Student: The target is an HNH nuclease domain-containing protein from Cyanophyceae.

Target sequence: MIRNGQPYLPIHYMHSPLLTNSRQSAINIIQRNSALINPFKEGDYLTPAGLHVLIEKLCIENPKKAIGYRAAIAIISSELANNPNLIVATLQGAANKQESVHKTMREIQNDAKYCLLSNVEFNKNNPCDIHHIEGQSEAPEFADDPKNLIPLTSTIHRAYHSWVNENELDISRATLKFFAKISGYRTDLI

Starting minibinder: MSEREEFRIFVNNLIEFLVVVFGADEDTVKEVVNYLVGIYDDVDDELSEELLDDVLEVYEKYRRR

Computed backbone of the complex, before any changes:
């Protein structure tokens, strides 16, 4: 987003440059430093200057992460220099898509025979859940996209959610692939 | 969680940020991955190949939009 000739970066994606595993952890960092960064913040957006100031503080507080912080801000600064018009992902309300989401989920569930991760056949003892690869709260724009919806046994679906919560991670393609890898499941269809 | 897996999550989050926020093209994102691999000491060839595959998957996710 660009306002008054200055780009604004979406806080929704700040877990990337703040090197947190979850969006909530990044939000907590921003809230904890509100006095420092509030002059650079507007609603759900932060100026690059605000990000720079916060990153400088984080480098001091977490010297082991300084290489990552400096790399992320250097990359973002380079992209800002090459892209004067910032594109912001539009978050869409779940209500307007609810009918489409349910229809798509039912179609996938009706056609699914095997768990995408374990290849176990669905039956009364191994019921099928439809998992959103990108979580509905994190990326509502993908909620009805068939490529974002996969069939898992209820057991694996719950295990992934528990693992994500225990490790303070986001629901995403990357964390699902990692979960599948460490658990010995297939990763090639994710 | 291991440092290897934390790094991969970080790179994937950054790739997604670049694609969604900046509309970065595939060559730009691959250049970013190669840069990150170059500055982190413990990135082997297997992880480098996995990260480049991750670039393709992020692009597949967002190309349909």
């Amino acid at each position: 987003m660009i306002r008054n000739g200055q780009p604004y970066l979406p806080i929704h994606y700040m877990h990337s440059p703040l090197l947190t595993n979850s969006r909530q952890s990044a939000i907590n960092i921003i809230q904890r430093n509100s006095a420092l960064i509030n002059p650079f913040k507007e609603g759900d957006y932060l100026t690059p200057a605000g990000l720079h100031v916060l990153i400088e503080k984080l480098c001091i507080e977490n010297p082991k992460k300084a290489i990552g912080y400096r790399a992320a801000i250097a990359i973002i600064s380079s992209e800002l220099a090459n892209n004067p018009n910032l594109i912001v992902a539009t978050l869409q309300g779940a209500a307007n898509k609810q009918e489409s989401v349910h229809k798509t989920m039912r179609e996938i569930q009706n056609d699914a025979k095997y768990c995408l991760l374990s290849n176990v056949e669905f039956n009364k003892n191994n019921p099928c859940d439809i998992h959103h690869i990108e979580g509905q709260s994190e990326a509502p724009e993908f909620a009805d996209d068939p490529k974002n919806l996969i069939p898992l046994t209820s057991t694996i679906h719950r295990a992934y959610h528990s693992w994500v919560n225990e490790n303070e991670l986001d629901i995403s393609r990357a964390t699902l692939k990692f979960f599948a890898k460490i658990s010995g499941y297939r990763t090639d269809l994710i | 969680m291991s440092e290897r897996e934390e790094f991969r999550i970080f790179v994937n989050n950054l790739i997604e940020f670049l694609v969604v926020v900046f509309g970065a093209d595939e060559d730009t994102v691959k250049e970013v991955v190669n840069y990150l691999v170059g500055i982190y000491d413990d990135v082997d060839d297997e992880l480098s190949e996995e990260l480049l595959d991750d670039v393709l998957e992020v692009y597949e996710k967002y190309r349909r939009r």

The structures and binding effects here are computed, not measured, however plausible they seem.

Is the binder's L18M/F22A/A24N/E50Y variant a weaker or stronger partner for the target?

Tutor: Much weaker, the prediction suggests, with no reliable placement on the target. In the parent sequence, L18 rests against target I75, and F22 against target I76, E79, L80 and L86. A24 and E50 make little or no contact. Alanine could leave the largely hydrophobic patch beneath F22 uncovered, though that substitution isn't isolated.

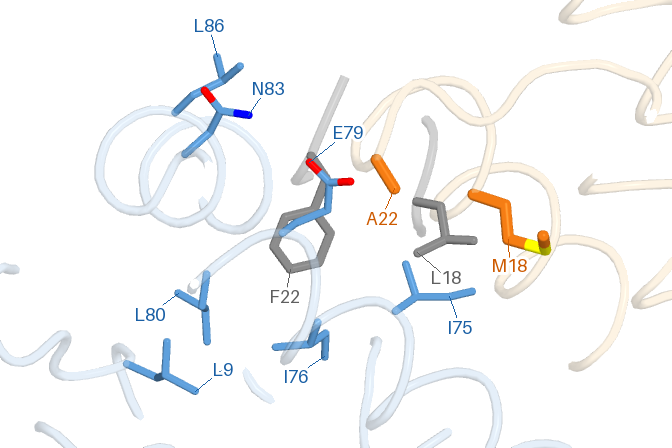
F22A and L18M near target I75, I76, L80 and L86, with old side chains gray, new ones orange and target residues blue. Throughout, dashed lines are the polar contacts of just the one model drawn; the discussion ignores those that don't recur across predictions.

Student: Imagine a version differing only by V21I/F22Y/Y35G/Y40L. How would its affinity compare?

Tutor: Far lower predicted affinity, and no trustworthy pose. V21 normally touches target P10 and Y13, Y35 covers target A71 and I75, and Y40 meets target I67 while hydrogen bonding to the G68 backbone. Glycine removes a ring and may destabilize helix 2, leucine cannot make that side-chain bond, and Y22 brings a hydroxyl to greasy surroundings. Any could contribute.

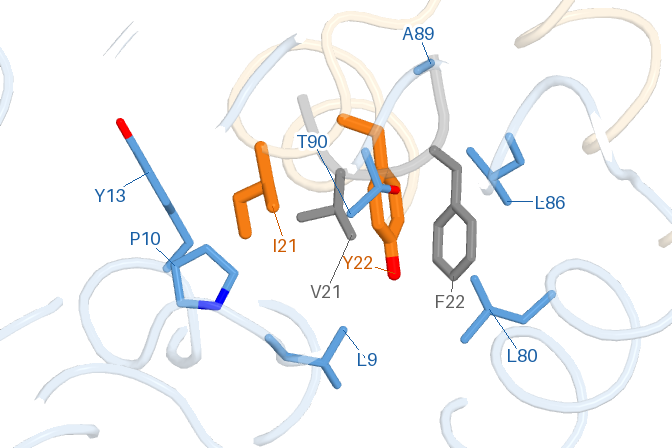
F22Y and V21I near target P10, Y13, L80 and L86.

Student: What's the likely effect of T28R?

Tutor: Likely a large loss in binding. T28, in helix 2, only grazes target E79. Arginine might seem a good match for that acid, but the model finds no convincing complex, and the contacts don't explain why.

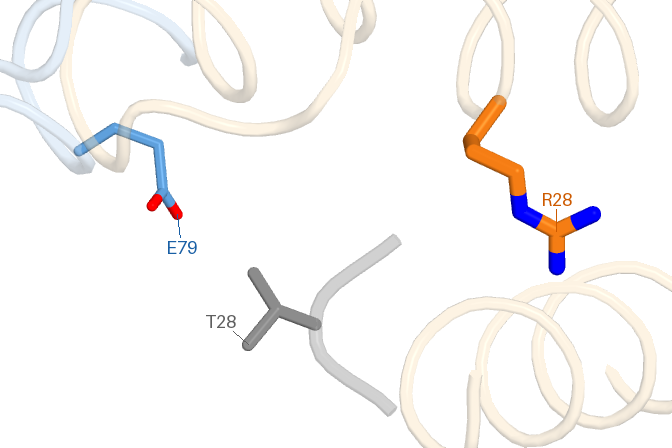
T28R, overlaid on the parent's pose, beside target E79.

Student: Would E6V/Y35F/E57Y/E60F be expected to raise or lower binding?

Tutor: Lower it, most likely. E57, in helix 3, trades its salt bridge with target K177 for tyrosine hydrogen bonds to the backbone of target D188, L189 and I190. F35 keeps the old contacts, while V6 and F60 offer little. Binder N13 also loses target H15 and S16, so the new bonds may not repay what is lost.

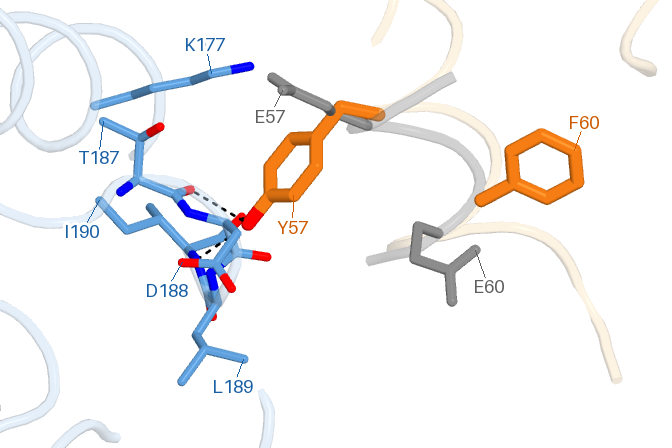
E57Y and E60F near target K177, D188 and I190, with the parent overlaid on the new pose.

Student: Does R64N make this a weaker binder?

Tutor: No, a stronger one in the prediction, so it becomes the parent sequence. R64, in the binder's tail, has no stable contact, and asparagine merely brushes target K147. Removing a positive charge near that lysine might help, but the contacts offer no clear explanation.

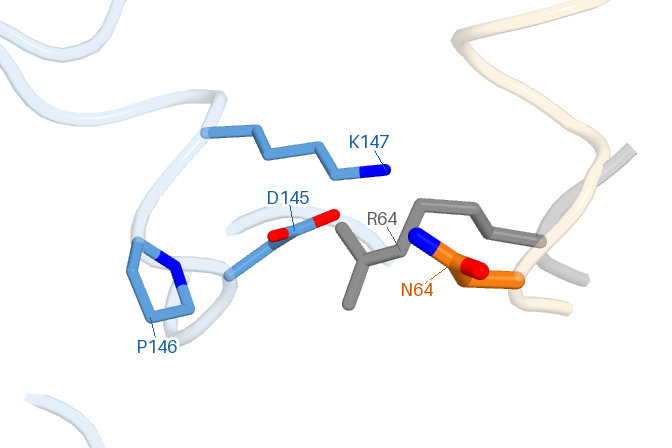
R64N near target D145, P146 and K147.

Student: True or false: M1L/F17Q/E57Q/R65N would cost the binder some binding.

Tutor: True, much of the predicted binding goes, along with any dependable pose. Glutamine replaces the F17 ring lying against target Y13, S16, P17 and I76, and neutralizes E57, the partner of target K177. M1's contacts with target L169 and F178 are also at stake, as are R65's with target E141 and F142. The causes can't be separated.

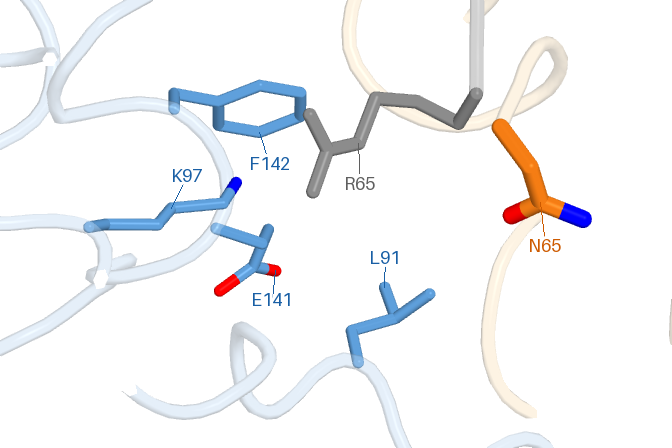
R65N, overlaid on the parent's pose, near target K97, E141 and F142.

Student: Is E6D/F22L/V32I/Y62I a weaker or stronger partner?

Tutor: Far weaker, as modelled. The shorter D6 loses a hydrogen bond to target N21, and I62 loses tyrosine's contact with target F142. I32 still reaches target I75 and adds E79. L22 keeps phenylalanine's neighbors, although touching the same residues needn't mean fitting them equally well.

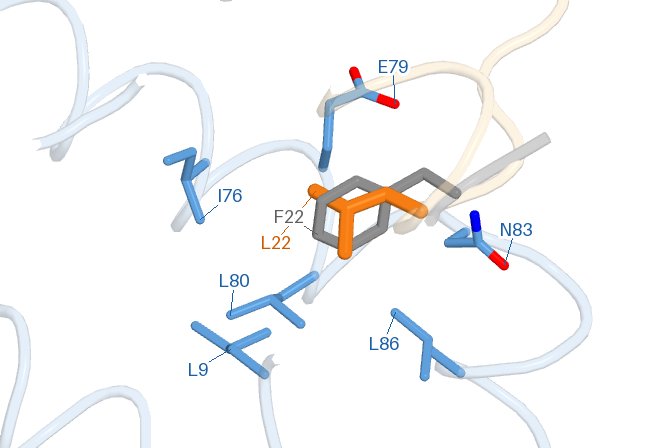
F22L among target I76, E79, L80 and L86.

Student: How would affinity compare with I9G/L18Y/A24Y/L36M?

Tutor: It is predicted to be much lower, with no settled binding position. L18 and L36 both lean on target I75, and A24 sits by target E79, so the bulky tyrosines may crowd that helix. Glycine also removes I9's contact with target N21 and could loosen binder helix 1.

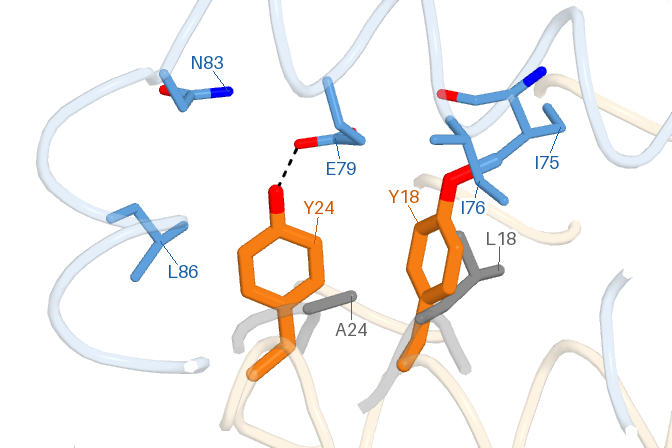
L18Y and A24Y near target I75, I76 and E79.

Student: What's the likely effect of I9L/T28R/V33K/N64R?

Tutor: Likely a gain in binding, and this becomes the parent sequence. L9 retains the contact with target N21, while R28 now forms a salt bridge with target E79. Neither K33 nor the restored R64 has a lasting contact. The bridge is an attractive explanation, but T28R alone was predicted to be far worse, and R64N had helped. Context evidently matters, and no single substitution earns the credit.

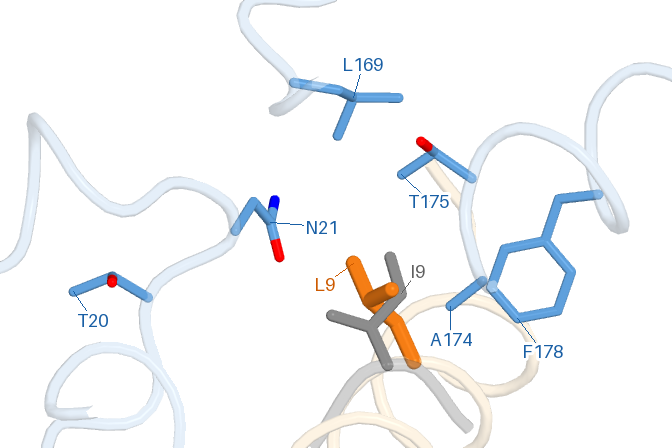
I9L near target T20, N21 and F178.

Student: Would N13E/V20G/L36R/E60L be expected to raise or lower binding?

Tutor: Lower it sharply, most likely, as no credible pose emerges. N13, which touches target H15 and S16, gains a charge, and glycine strips away V20's contact with target Y13 and F142. Arginine puts another charge where L36 meets hydrophobic target I75. E60 only skims target K147, so the other substitutions seem likelier causes.

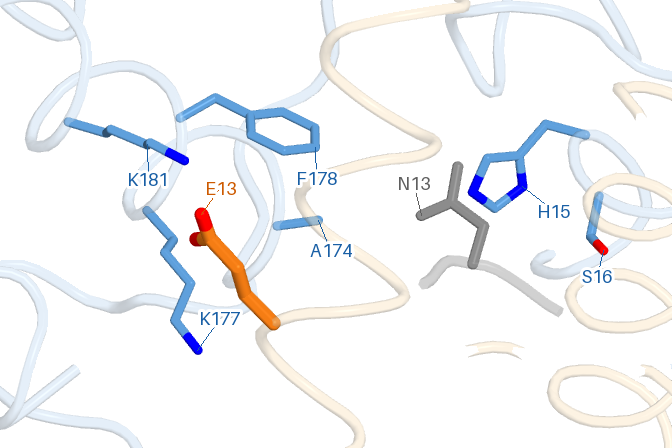
N13E, overlaid on the parent's pose, near target H15 and S16.

Student: Does R8F make this a weaker binder?

Tutor: Yes, weaker by prediction. R8, in helix 1, sits near target K181, so removing its charge might seem helpful. But phenylalanine finds no stable partner, and binder K61 and Y62 lose hydrogen bonds to target I190 and R173, respectively. The cost may be indirect.

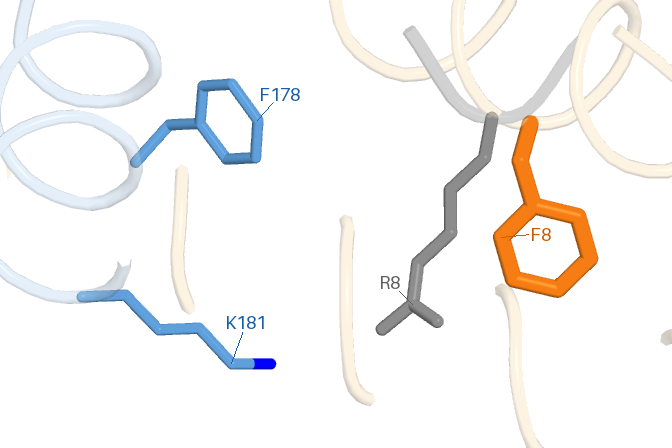
R8F near target F178 and K181.

Student: True or false: F17E would cost some binding.

Tutor: True, the predicted loss is large, and the binder's placement becomes uncertain. F17 reaches from helix 1 to target P10, Y13, P17 and I76. Glutamate removes that broad nonpolar face and would probably bury a charge. As a lone substitution, it points directly to this position's importance.

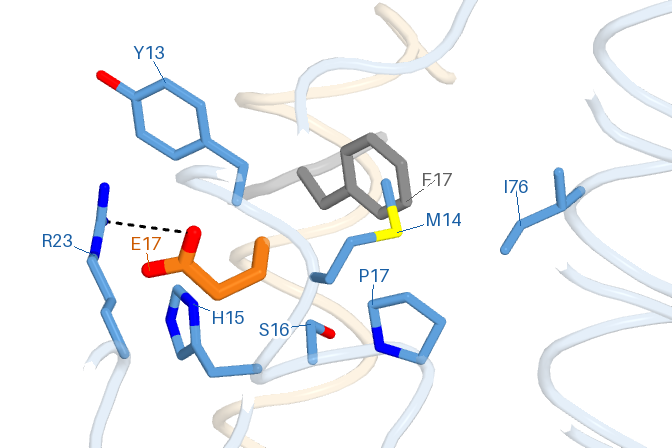
F17E near target Y13, P17 and I76.

Student: Is F22H a weaker or stronger partner?

Tutor: Much weaker, it appears from the model, which cannot place it reliably. Histidine keeps a ring but is smaller and more polar, presumably a poor match for target I76, L80 and L86. Variants containing alanine, tyrosine or leucine here also fared badly, though each carried other substitutions.

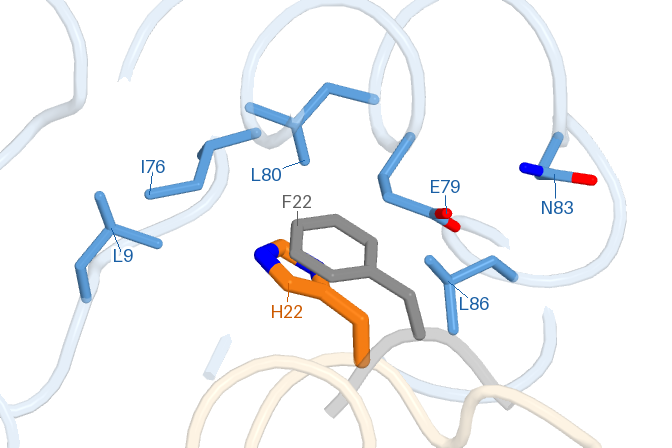
F22H among target I76, E79, L80 and L86.

Student: Imagine changing only D53E. How would affinity compare?

Tutor: Comparable predicted affinity, so the parent sequence stays. This helix 3 position keeps its charge and has no persistent target contact with either side chain. Binder Y62 loses its hold on target R173, apparently at little cost.

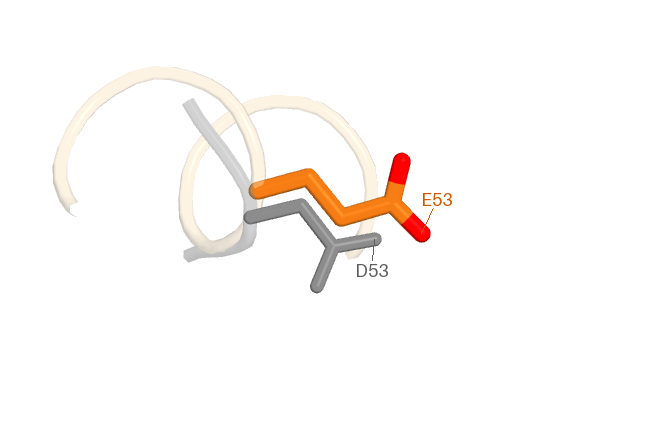
D53E, with no target residue close enough to draw.

Student: What's the likely effect of E3D/L9F/L14F/R28Q?

Tutor: Likely a large loss in binding. D3 gains a salt bridge with target K64, F9 still meets target N21, and F14 spreads across target S16, A72, I75 and I76. However, Q28 reduces the salt bridge with target E79 to a hydrogen bond, and binder F10 loses target S16 and A72. The added bulk may displace existing contacts.

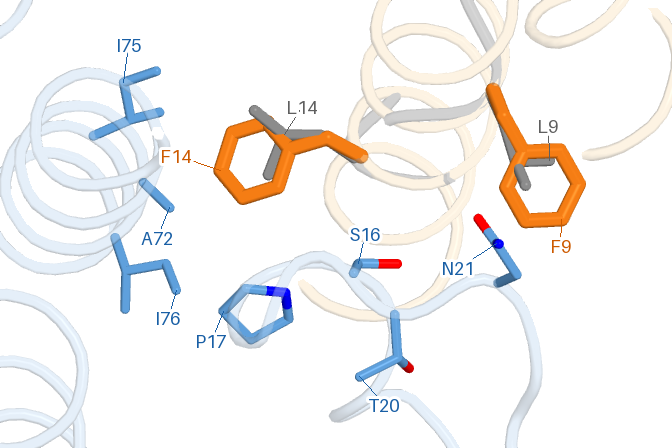
L14F and L9F near target S16, N21, A72 and I76, with the parent overlaid on the new pose.

Student: Would K61E be expected to raise or lower binding?

Tutor: Lower it greatly, most likely. K61, in helix 3, lies near the like-charged target R173, and glutamate does form a salt bridge there. Yet it gives up lysine's packing and backbone hydrogen bond with target I190, while neighboring binder Y62 loses hydrogen bonds to target E134 and R173. That wider network may outweigh the new charge pair.

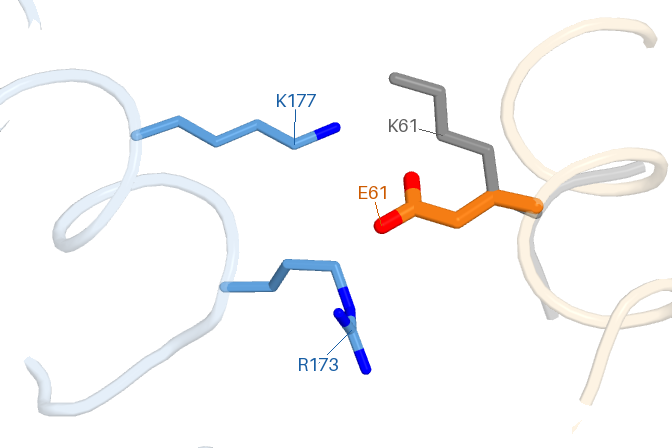
K61E near target R173 and K177, with the parent overlaid on the new pose.

Student: Does M1W/L9F/F10T/D54Q make this a weaker binder?

Tutor: Yes, far weaker in the prediction, with no well-defined pose. F10 nestles against target S16, L19 and A72, a span that small, polar threonine probably cannot cover. F9 adds bulk by target N21, whereas M1 and D54 had only glancing contacts. F10T is a plausible cause but isn't isolated.

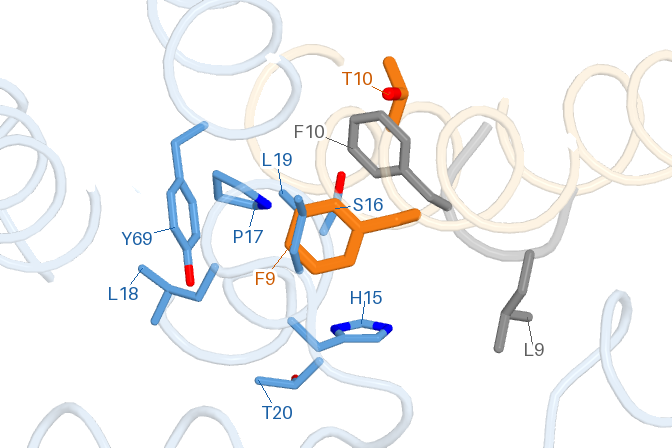
F10T and L9F, overlaid on the parent's pose, near target S16, L19 and T20.

Student: Which design comes out best overall?

Tutor: The current parent sequence, predicted to bind far better than the start, with a confidently modelled interface. Because position 64 returned to arginine, its net substitutions are I9L/T28R/V33K.

Best design: MSEREEFRLFVNNLIEFLVVVFGADEDRVKEVKNYLVGIYDDVDDELSEELLDDVLEVYEKYRRR

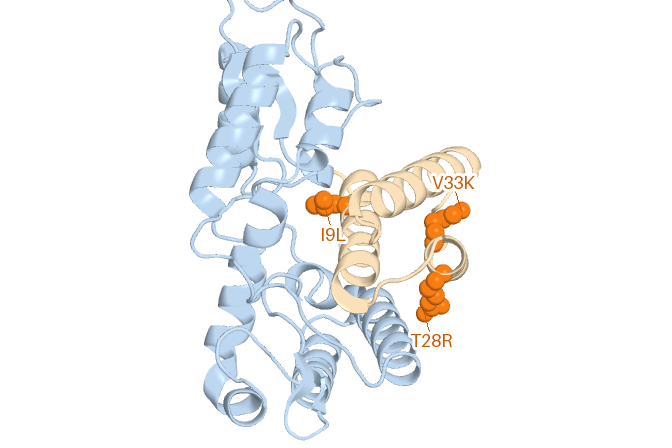
The whole complex, with the target pale blue, the binder pale orange and side chains differing from the start as orange spheres.

Student: What does this target want from a binder?

Tutor: The predictions favor a hydrophobic face built around F17, against target P10, Y13, P17 and I76, and F22, against target I76, L80 and L86. Single substitutions support phenylalanine at both. Less directly, they favor a ring at binder position 10, nonpolar side chains at 20 and 21 over target Y13, and L18, V32, Y35 and L36 around target I75, with Y40 reaching the target G68 backbone.

At the edges, they favor E57 paired with target K177, K61 reaching target I190, an arginine at position 8 and, in this sequence context, R28 paired with target E79. Position 53 tolerates either acid.

They argue against polar or charged replacements in the hydrophobic face and, more tentatively, against glycine in the contact helices or extra bulk beside target I75. They also discourage changing a charge merely because it faces a like charge, since the surrounding contacts may be worth more.